Student: How does a nanobody grip a site that combines an acidic helix, a strand with exposed backbone and hydrophobic side chains, and a polar loop? The target is sirohydrochlorin cobaltochelatase from Alcanivoracaceae.

Target sequence: MSKALLIMAHGSRSETANDEFRVLVNTVAESGPGAGQEYVAVLPCFLELANPSLIEAIQQLEHQPVKTVQLYPLFFNKGKHVGRDIPAQVEDARQRFPDLSIELLEYFGNAHGLTSLILQHVGEQA

Starting nanobody: EVQLVESGGGLVKPGGSLRLSCAASGRTSIIFMLAWFRQAPGKEREFVSAIRRSGKTYYADSVKGRFTISRDNAKNSLYLQMNSLRAEDTAVYYCAAAAAFFRVNSFEYMNYWGQGTLVTVSS

The two are predicted to dock like this:
Amino acid sequence: MSKALLIMAHGSRSETANDEFRVLVNTVAESGPGAGQEYVAVLPCFLELANPSLIEAIQQLEHQPVKTVQLYPLFFNKGKHVGRDIPAQVEDARQRFPDLSIELLEYFGNAHGLTSLILQHVGEQA
Amino acid sequence: EVQLVESGGGLVKPGGSLRLSCAASGRTSIIFMLAWFRQAPGKEREFVSAIRRSGKTYYADSVKGRFTISRDNAKNSLYLQMNSLRAEDTAVYYCAAAAAFFRVNSFEYMNYWGQGTLVTVSS
């Protein structure tokens, strides 16, 4: 099954901040053989304020052998965005792309390893 | 905005060598992949070689073993060493950059393009 990974940030009017996020997504794409072998594309997208949107990112896949799109919200808190806005955009995308399987993954802030990462990173700054 | 400027094209005899260069400037931090494409007269633009920021390289079958892609991250420069040149290598060579990962390396996924440099291989 060929799949693409879309990583979503909120978006910013600051293109410097958006570019930092795009670099992070590219770093994820290069990390280990699993990401490069499991996914035919690893793309940034934004909920608002920056391009591409979710729909625009899916449109970029038109020449890739994609059957499944996984959306990963890089958000710290559930809030209105994770709880309402992103699910609404996913439902809109499912309606626009009925031949794709679009999966909404758990958001970043719900990752089981997040606490350990925070402590490790704080400890490295001694 | 990323700007790409090629250089190093010219006229060379079959079996000869050329080295192409491409200087990148602007928002170079977002570049995931740098690539060379070429277009012969009357033909479609075709993939030649690519290199990711990590250093991983890709080659079209027609150039494997003869061409070597490299990059200098400190200088934001891309190079193509072309050895054992053949008449069918005659083309305009384009530097291109992609800002995201796509497994299929086709020209539609390149976000930025240079103006091209002509390579002519003839007796």

Tutor: Every structure and binding effect here is predicted by computer, with none measured at the bench. Numbering runs sequentially along each chain, not by an antibody scheme, and residues are the binder's unless marked as the target's.

Student: What do p.Ser54Asn in CDR2 and p.Ala99Leu in CDR3 do?

Tutor: The modelled interface improves, making this mutant the running best. Asn54 trades a side-chain hydrogen bond to target Glu30 for packing, and both positions keep their backbone bonds, to target Glu30 and Asn26 respectively. Unedited Arg53 gains a salt bridge to target Glu30, which may explain the benefit.

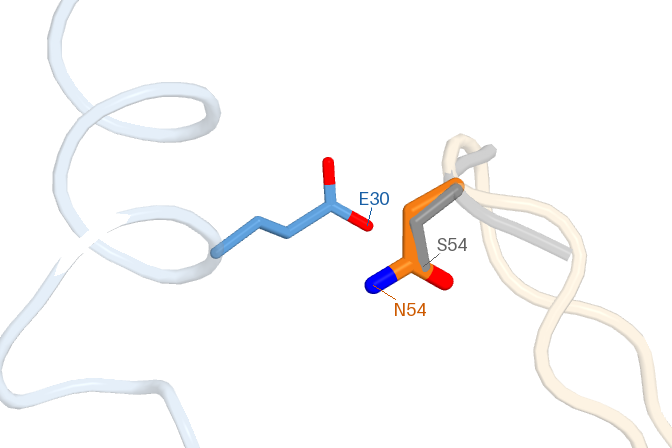
The p.Ser54Asn edit beside target Glu30, with the old side chain gray, the new one orange and target residues blue. These views use one predicted model apiece and draw its polar contacts as dashes; the text goes by what most predictions agree on, which may be fewer bonds.

Student: What about p.Arg52Ala and p.Arg53Gly in CDR2, with p.Phe101Tyr in CDR3?

Tutor: This mutant underperforms in silico. Position 52 hardly touches the target either way, and Tyr101 keeps most of phenylalanine's contacts. Gly53 offers target Glu30 only a backbone hydrogen bond, so the lost charge pairing is a plausible cause.

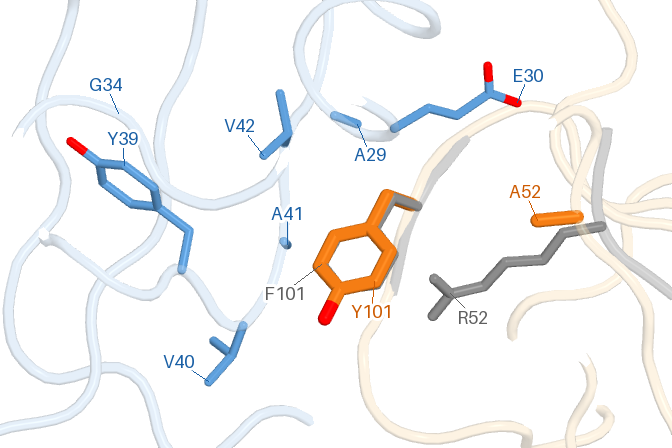
The p.Phe101Tyr and p.Arg52Ala edits with target Ala29, Glu30 and Val40 to Val42.

Student: And p.Ala98Leu, p.Phe102Ile and p.Val104Asp, all in CDR3?

Tutor: The set is computed to be favorable and carries forward. Position 98 has no stable contact before or after. Ile102 keeps target Leu43 and Gln64 but gives up target Ala41 and Gln60, while Asp104 largely lets go of target Gln64. These thinner contacts do not explain the gain.

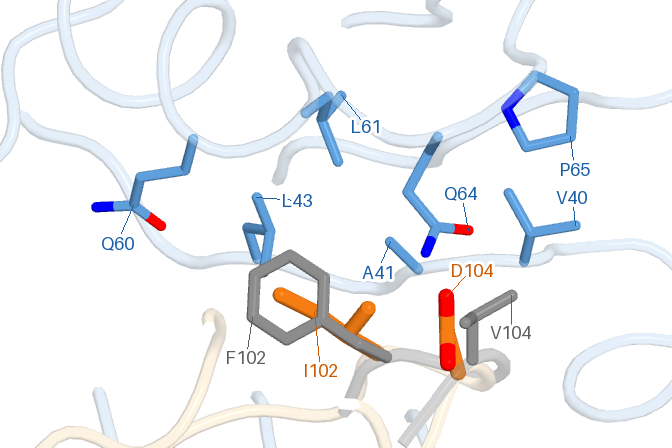
The p.Phe102Ile and p.Val104Asp edits with target Ala41, Leu43, Gln60 and Gln64.

Student: How do p.Arg27Leu and p.Ser29Arg in CDR1 fare with p.Asn54Met?

Tutor: The modelled interface deteriorates sharply, leaving no reliable binding pose. In the running best, Arg27 forms salt bridges with target Glu15 and Asp19, which leucine cannot do. That may matter, but the edits near target Val23 and Glu30 could also contribute.

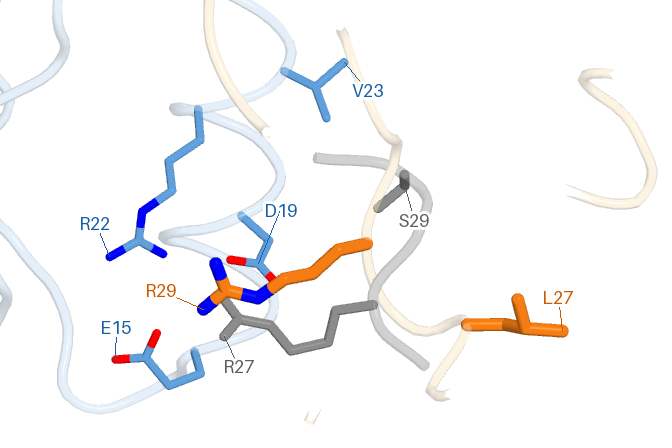
The p.Arg27Leu and p.Ser29Arg edits, laid onto the earlier pose, with target Glu15, Asp19, Arg22 and Val23.

Student: What happens with p.Ser29Pro and p.Arg52Gly?

Tutor: The pair is computed to be strongly unfavorable, and the binder cannot be placed with confidence. Ser29 and Arg52 only graze target Val23 and Glu30, so perhaps rigid proline or flexible glycine disturbs a loop's shape.

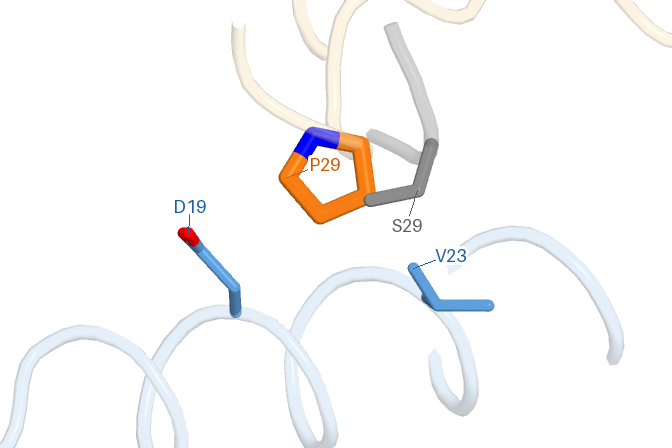
The p.Ser29Pro edit with target Asp19 and Val23.

Student: What of p.Phe101Tyr, p.Ser106Ile, p.Tyr109Asn and p.Asn111Asp in CDR3?

Tutor: Together they underperform in silico. Asn109 loses tyrosine's packing and hydrogen bonds with target His63 and Gln64, and Arg103 loses its bond to target Tyr39. Position 101 keeps its contacts, while 106 and 111 still have no steady ones. No single edit can be blamed.

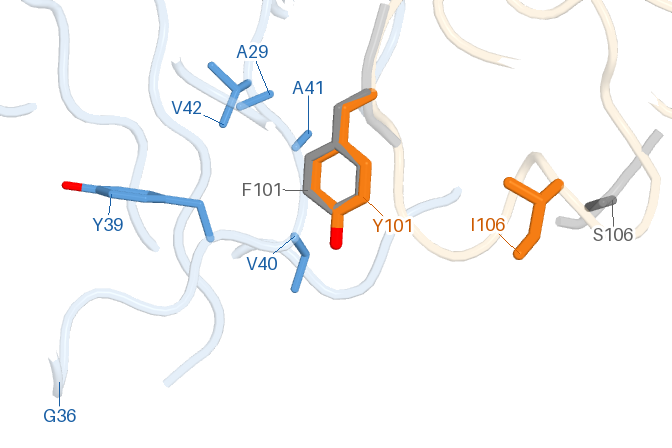
The p.Phe101Tyr and p.Ser106Ile edits with target Ala29 and Tyr39 to Val42.

Student: How about p.Arg53Tyr with p.Ile102Trp?

Tutor: The modelled interface deteriorates. Tyr53 preserves a hydrogen bond to target Thr27 but cannot form the salt bridge to target Glu30. Trp102 exchanges target Gln64 for target Ala41, Gln60 and Leu61, while Ile30 loses its backbone bond to target Asn26. Lost charge or added bulk could be responsible.

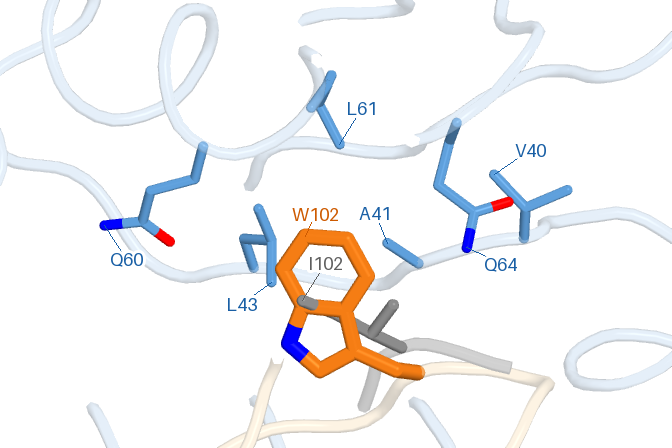
The p.Ile102Trp edit with target Ala41, Leu43, Gln60 and Leu61.

Student: And p.Asn54Ser, p.Leu99Ala and p.Ile102Tyr?

Tutor: This mutant underperforms badly in silico, with no trustworthy pose to inspect. Two edits restore starting residues, and the third puts a large polar ring where isoleucine meets target Leu43 and Gln64, possibly a poor fit.

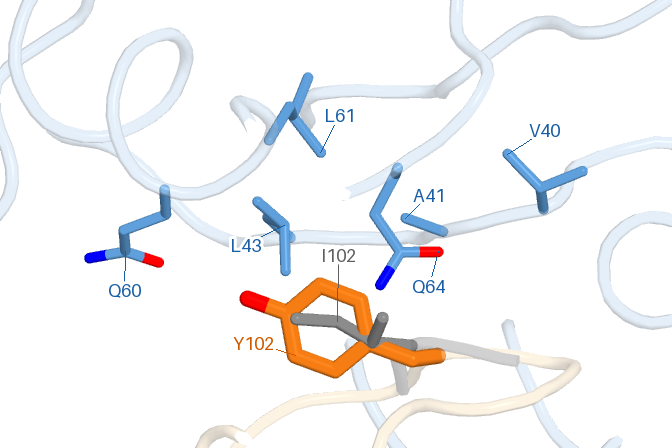
The p.Ile102Tyr edit with target Leu43, Gln60 and Gln64.

Student: What if p.Ala100Val accompanies p.Phe101Tyr, p.Ser106Ile and p.Tyr109Asn?

Tutor: The modelled interface improves, and all four edits are kept. Val100 extends alanine's hydrophobic contact with target Leu43 to target Pro44, and Tyr101 hydrogen-bonds to the backbone of target Tyr39. Position 109 again loses its grip, but Asp104 and Asn105 gain bonds to target Gln64 and His63. The similar earlier mutant has Asp111 and lacks Val100, so either difference could matter.

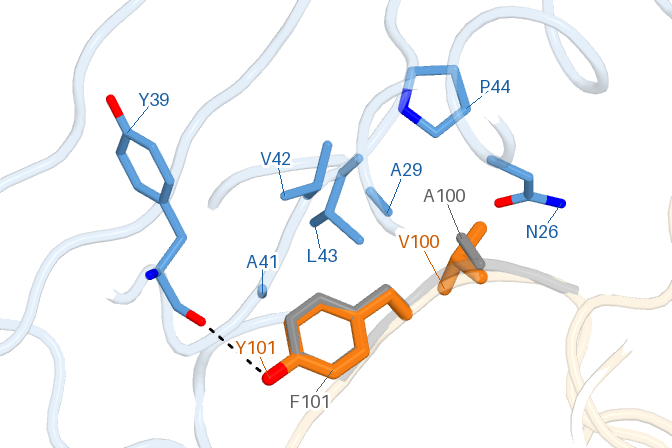
The p.Phe101Tyr and p.Ala100Val edits with target Tyr39, Val42, Leu43 and Pro44.

Student: What comes of p.Ile31His in CDR1 with p.Ile102Trp and p.Asp104Val?

Tutor: They are computed to be highly unfavorable. Position 31 still only brushes target Asn26. Trp102 touches more surface, and Val104 swaps a backbone bond to target Gln64 for packing against target Val40 and Pro65. The bonds from Tyr101 to target Tyr39 and Asn105 to target His63 disappear, suggesting that the new packing displaces CDR3.

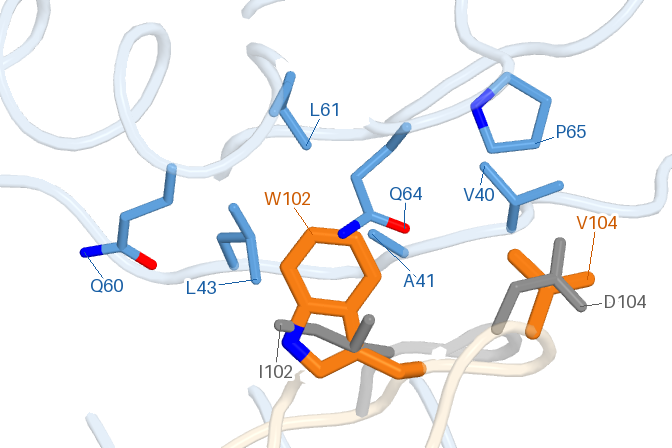
The p.Ile102Trp and p.Asp104Val edits with target Val40, Leu43, Gln64 and Pro65.

Student: And p.Met33Ala in CDR1 with p.Asn105Tyr and p.Phe107Lys in CDR3?

Tutor: This mutant outperforms the running best in silico and replaces it. None of the new residues holds a steady contact, and the bonds from positions 104 and 105 to target Gln64 and His63 are lost. The contacts leave this gain unexplained.

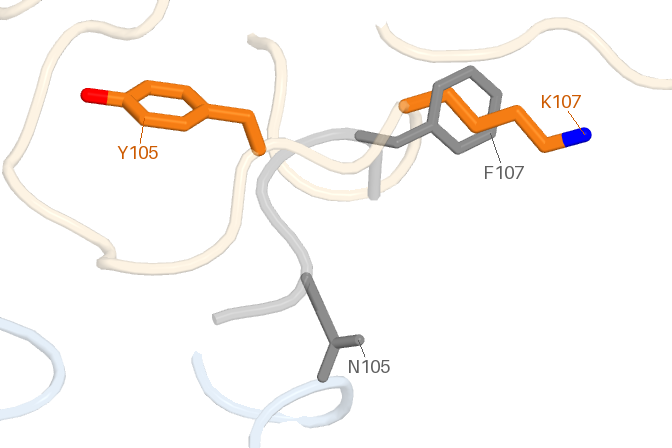
The p.Asn105Tyr and p.Phe107Lys edits, with the old binder laid onto the new pose and no target residue near enough to draw.

Student: How do p.Arg53Asn, p.Val100Ile and p.Asn109Thr compare?

Tutor: The modelled interface deteriorates. Short, neutral Asn53 loses arginine's hold on target Asn26, Thr27 and Glu30, and Asn54 also releases that glutamate. Ile100 loses target Pro44, while position 109 stays marginal. The loosened CDR2 seems the likeliest cause.

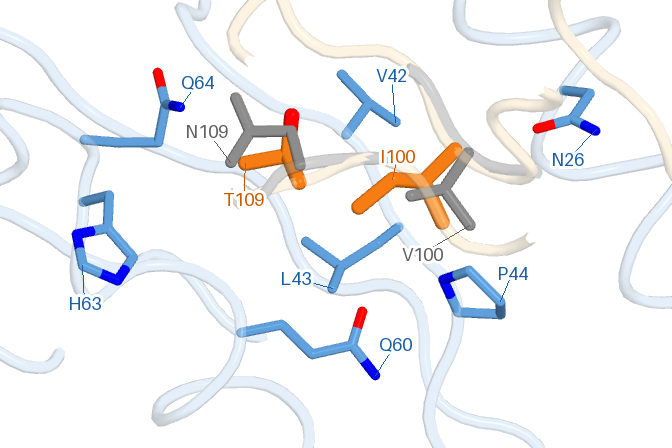
The p.Val100Ile and p.Asn109Thr edits with target Leu43, Pro44, Gln60 and Gln64.

Student: What do p.Asn54Ser, p.Leu99Ala and p.Val100Ala do together?

Tutor: They are computed to be roughly neutral, and the running best stands. Ser54 and Ala99 still hydrogen-bond to target Glu30 and Asn26, while Ala100 loses target Pro44. Arg53 sheds other contacts but keeps its salt bridge. Tolerance of these reversions casts suspicion on Tyr102 in the earlier mutant sharing two of them, although the backgrounds differ.

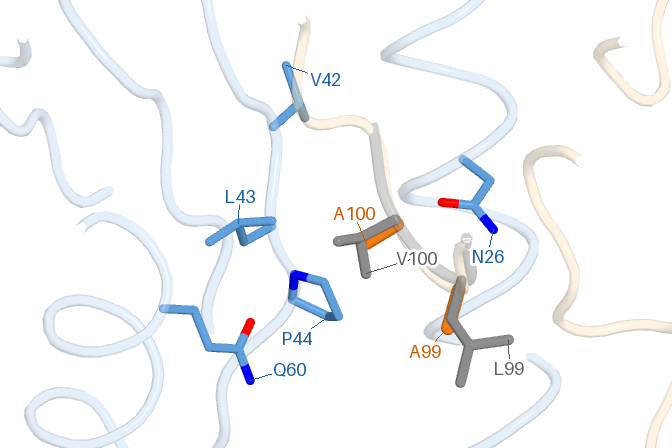
The p.Val100Ala and p.Leu99Ala edits with target Asn26, Leu43 and Pro44.

Student: What about p.Val100Gln and p.Glu108Thr in CDR3?

Tutor: The pair underperforms in silico. Gln100 still lies against target Leu43 and Pro44, though its polar amide may suit them poorly. Thr108 loses glutamate's contact with target His63, and Tyr101 its bond to target Tyr39.

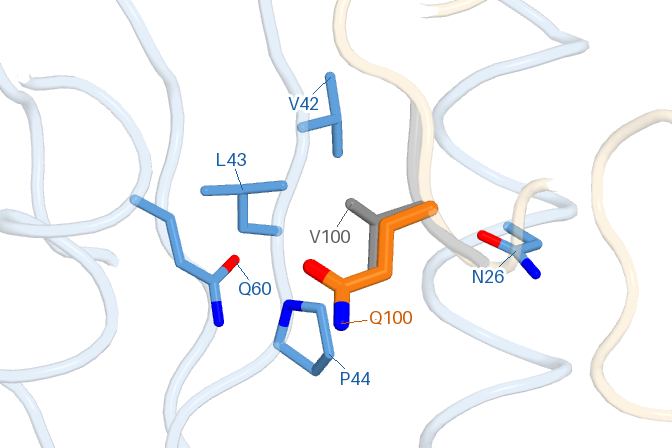
The p.Val100Gln edit with target Leu43 and Pro44.

Student: And p.Ile31Leu, p.Arg53His and p.Asn109Thr?

Tutor: That combination is computed to be unfavorable. Positions 31 and 109 remain at the fringe. Histidine, shorter than arginine and mostly uncharged, scarcely reaches target Glu30, which again implicates the missing salt bridge.

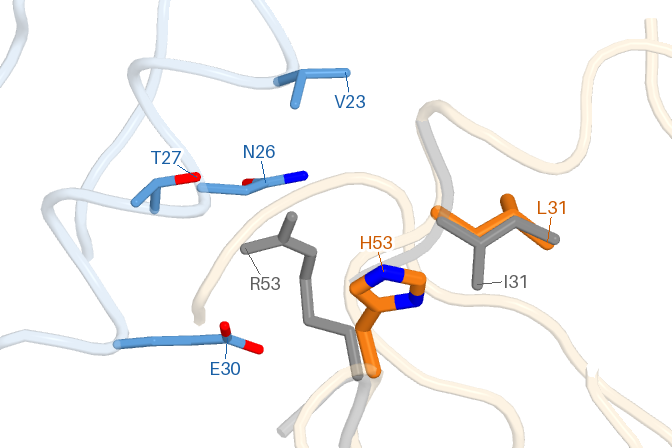
The p.Arg53His and p.Ile31Leu edits with target Asn26, Thr27 and Glu30.

Student: How does p.Arg53His fare with p.Leu99Asn?

Tutor: The modelled interface deteriorates. Asn99 retains the backbone bond to target Asn26, but His53 loses arginine's helix contacts, and Arg27 its salt bridge to target Glu15. Weaker charge pairing is a reasonable explanation.

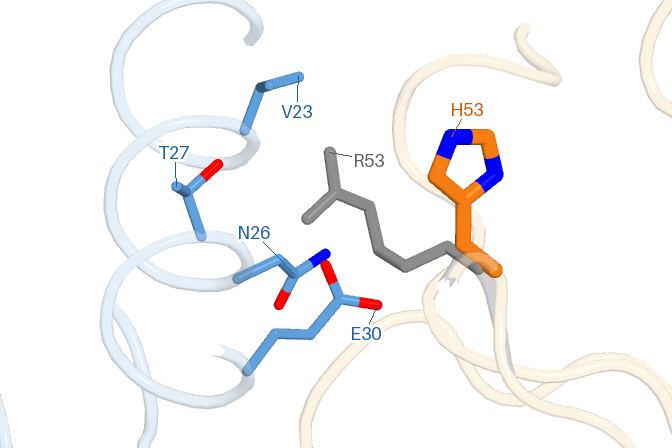
The p.Arg53His edit with target Asn26, Thr27 and Glu30.

Student: Which design is best overall?

Tutor: It carries p.Met33Ala, p.Ser54Asn, p.Ala98Leu, p.Ala99Leu, p.Ala100Val, p.Phe101Tyr, p.Phe102Ile, p.Val104Asp, p.Asn105Tyr, p.Ser106Ile, p.Phe107Lys and p.Tyr109Asn. It far outperforms the start in silico, with a confidently predicted interface.

Final sequence: EVQLVESGGGLVKPGGSLRLSCAASGRTSIIFALAWFRQAPGKEREFVSAIRRNGKTYYADSVKGRFTISRDNAKNSLYLQMNSLRAEDTAVYYCAALLVYIRDYIKENMNYWGQGTLVTVSS

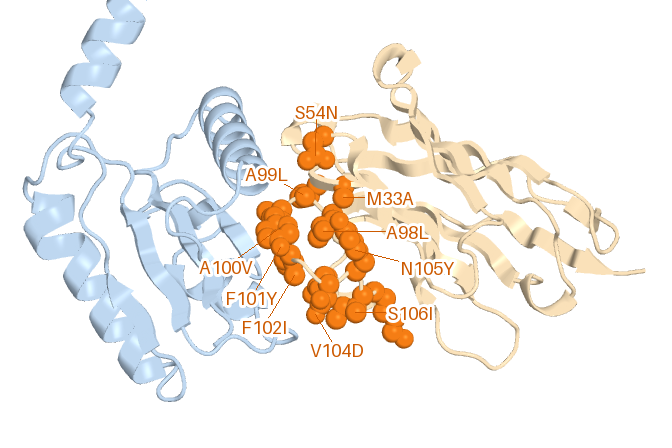
The whole final complex, with the target pale blue, the binder pale orange and side chains that differ from the start as orange spheres.

Student: So what does this target want from a binder?

Tutor: Along the acidic helix, the predictions favor long, positive side chains: Arg27 for target Glu15 and Asp19, and Arg53 for target Glu30. Ile30 and Phe32 supply packing, and positions 30, 54 and 99 add backbone hydrogen bonds.

Along the strand, they favor a small hydrophobic residue at 100, an aromatic ring at 101 and compact isoleucine at 102, with the backbones of 101 and 103 pairing with target Val42 and Val40. Glu108 rests against target His63.

They argue against replacing Arg27 or Arg53, putting tryptophan or tyrosine at 102, or combining Pro29 with Gly52. Because every mutant bundles edits, these remain inferences, and more contact alone does not ensure better predicted binding.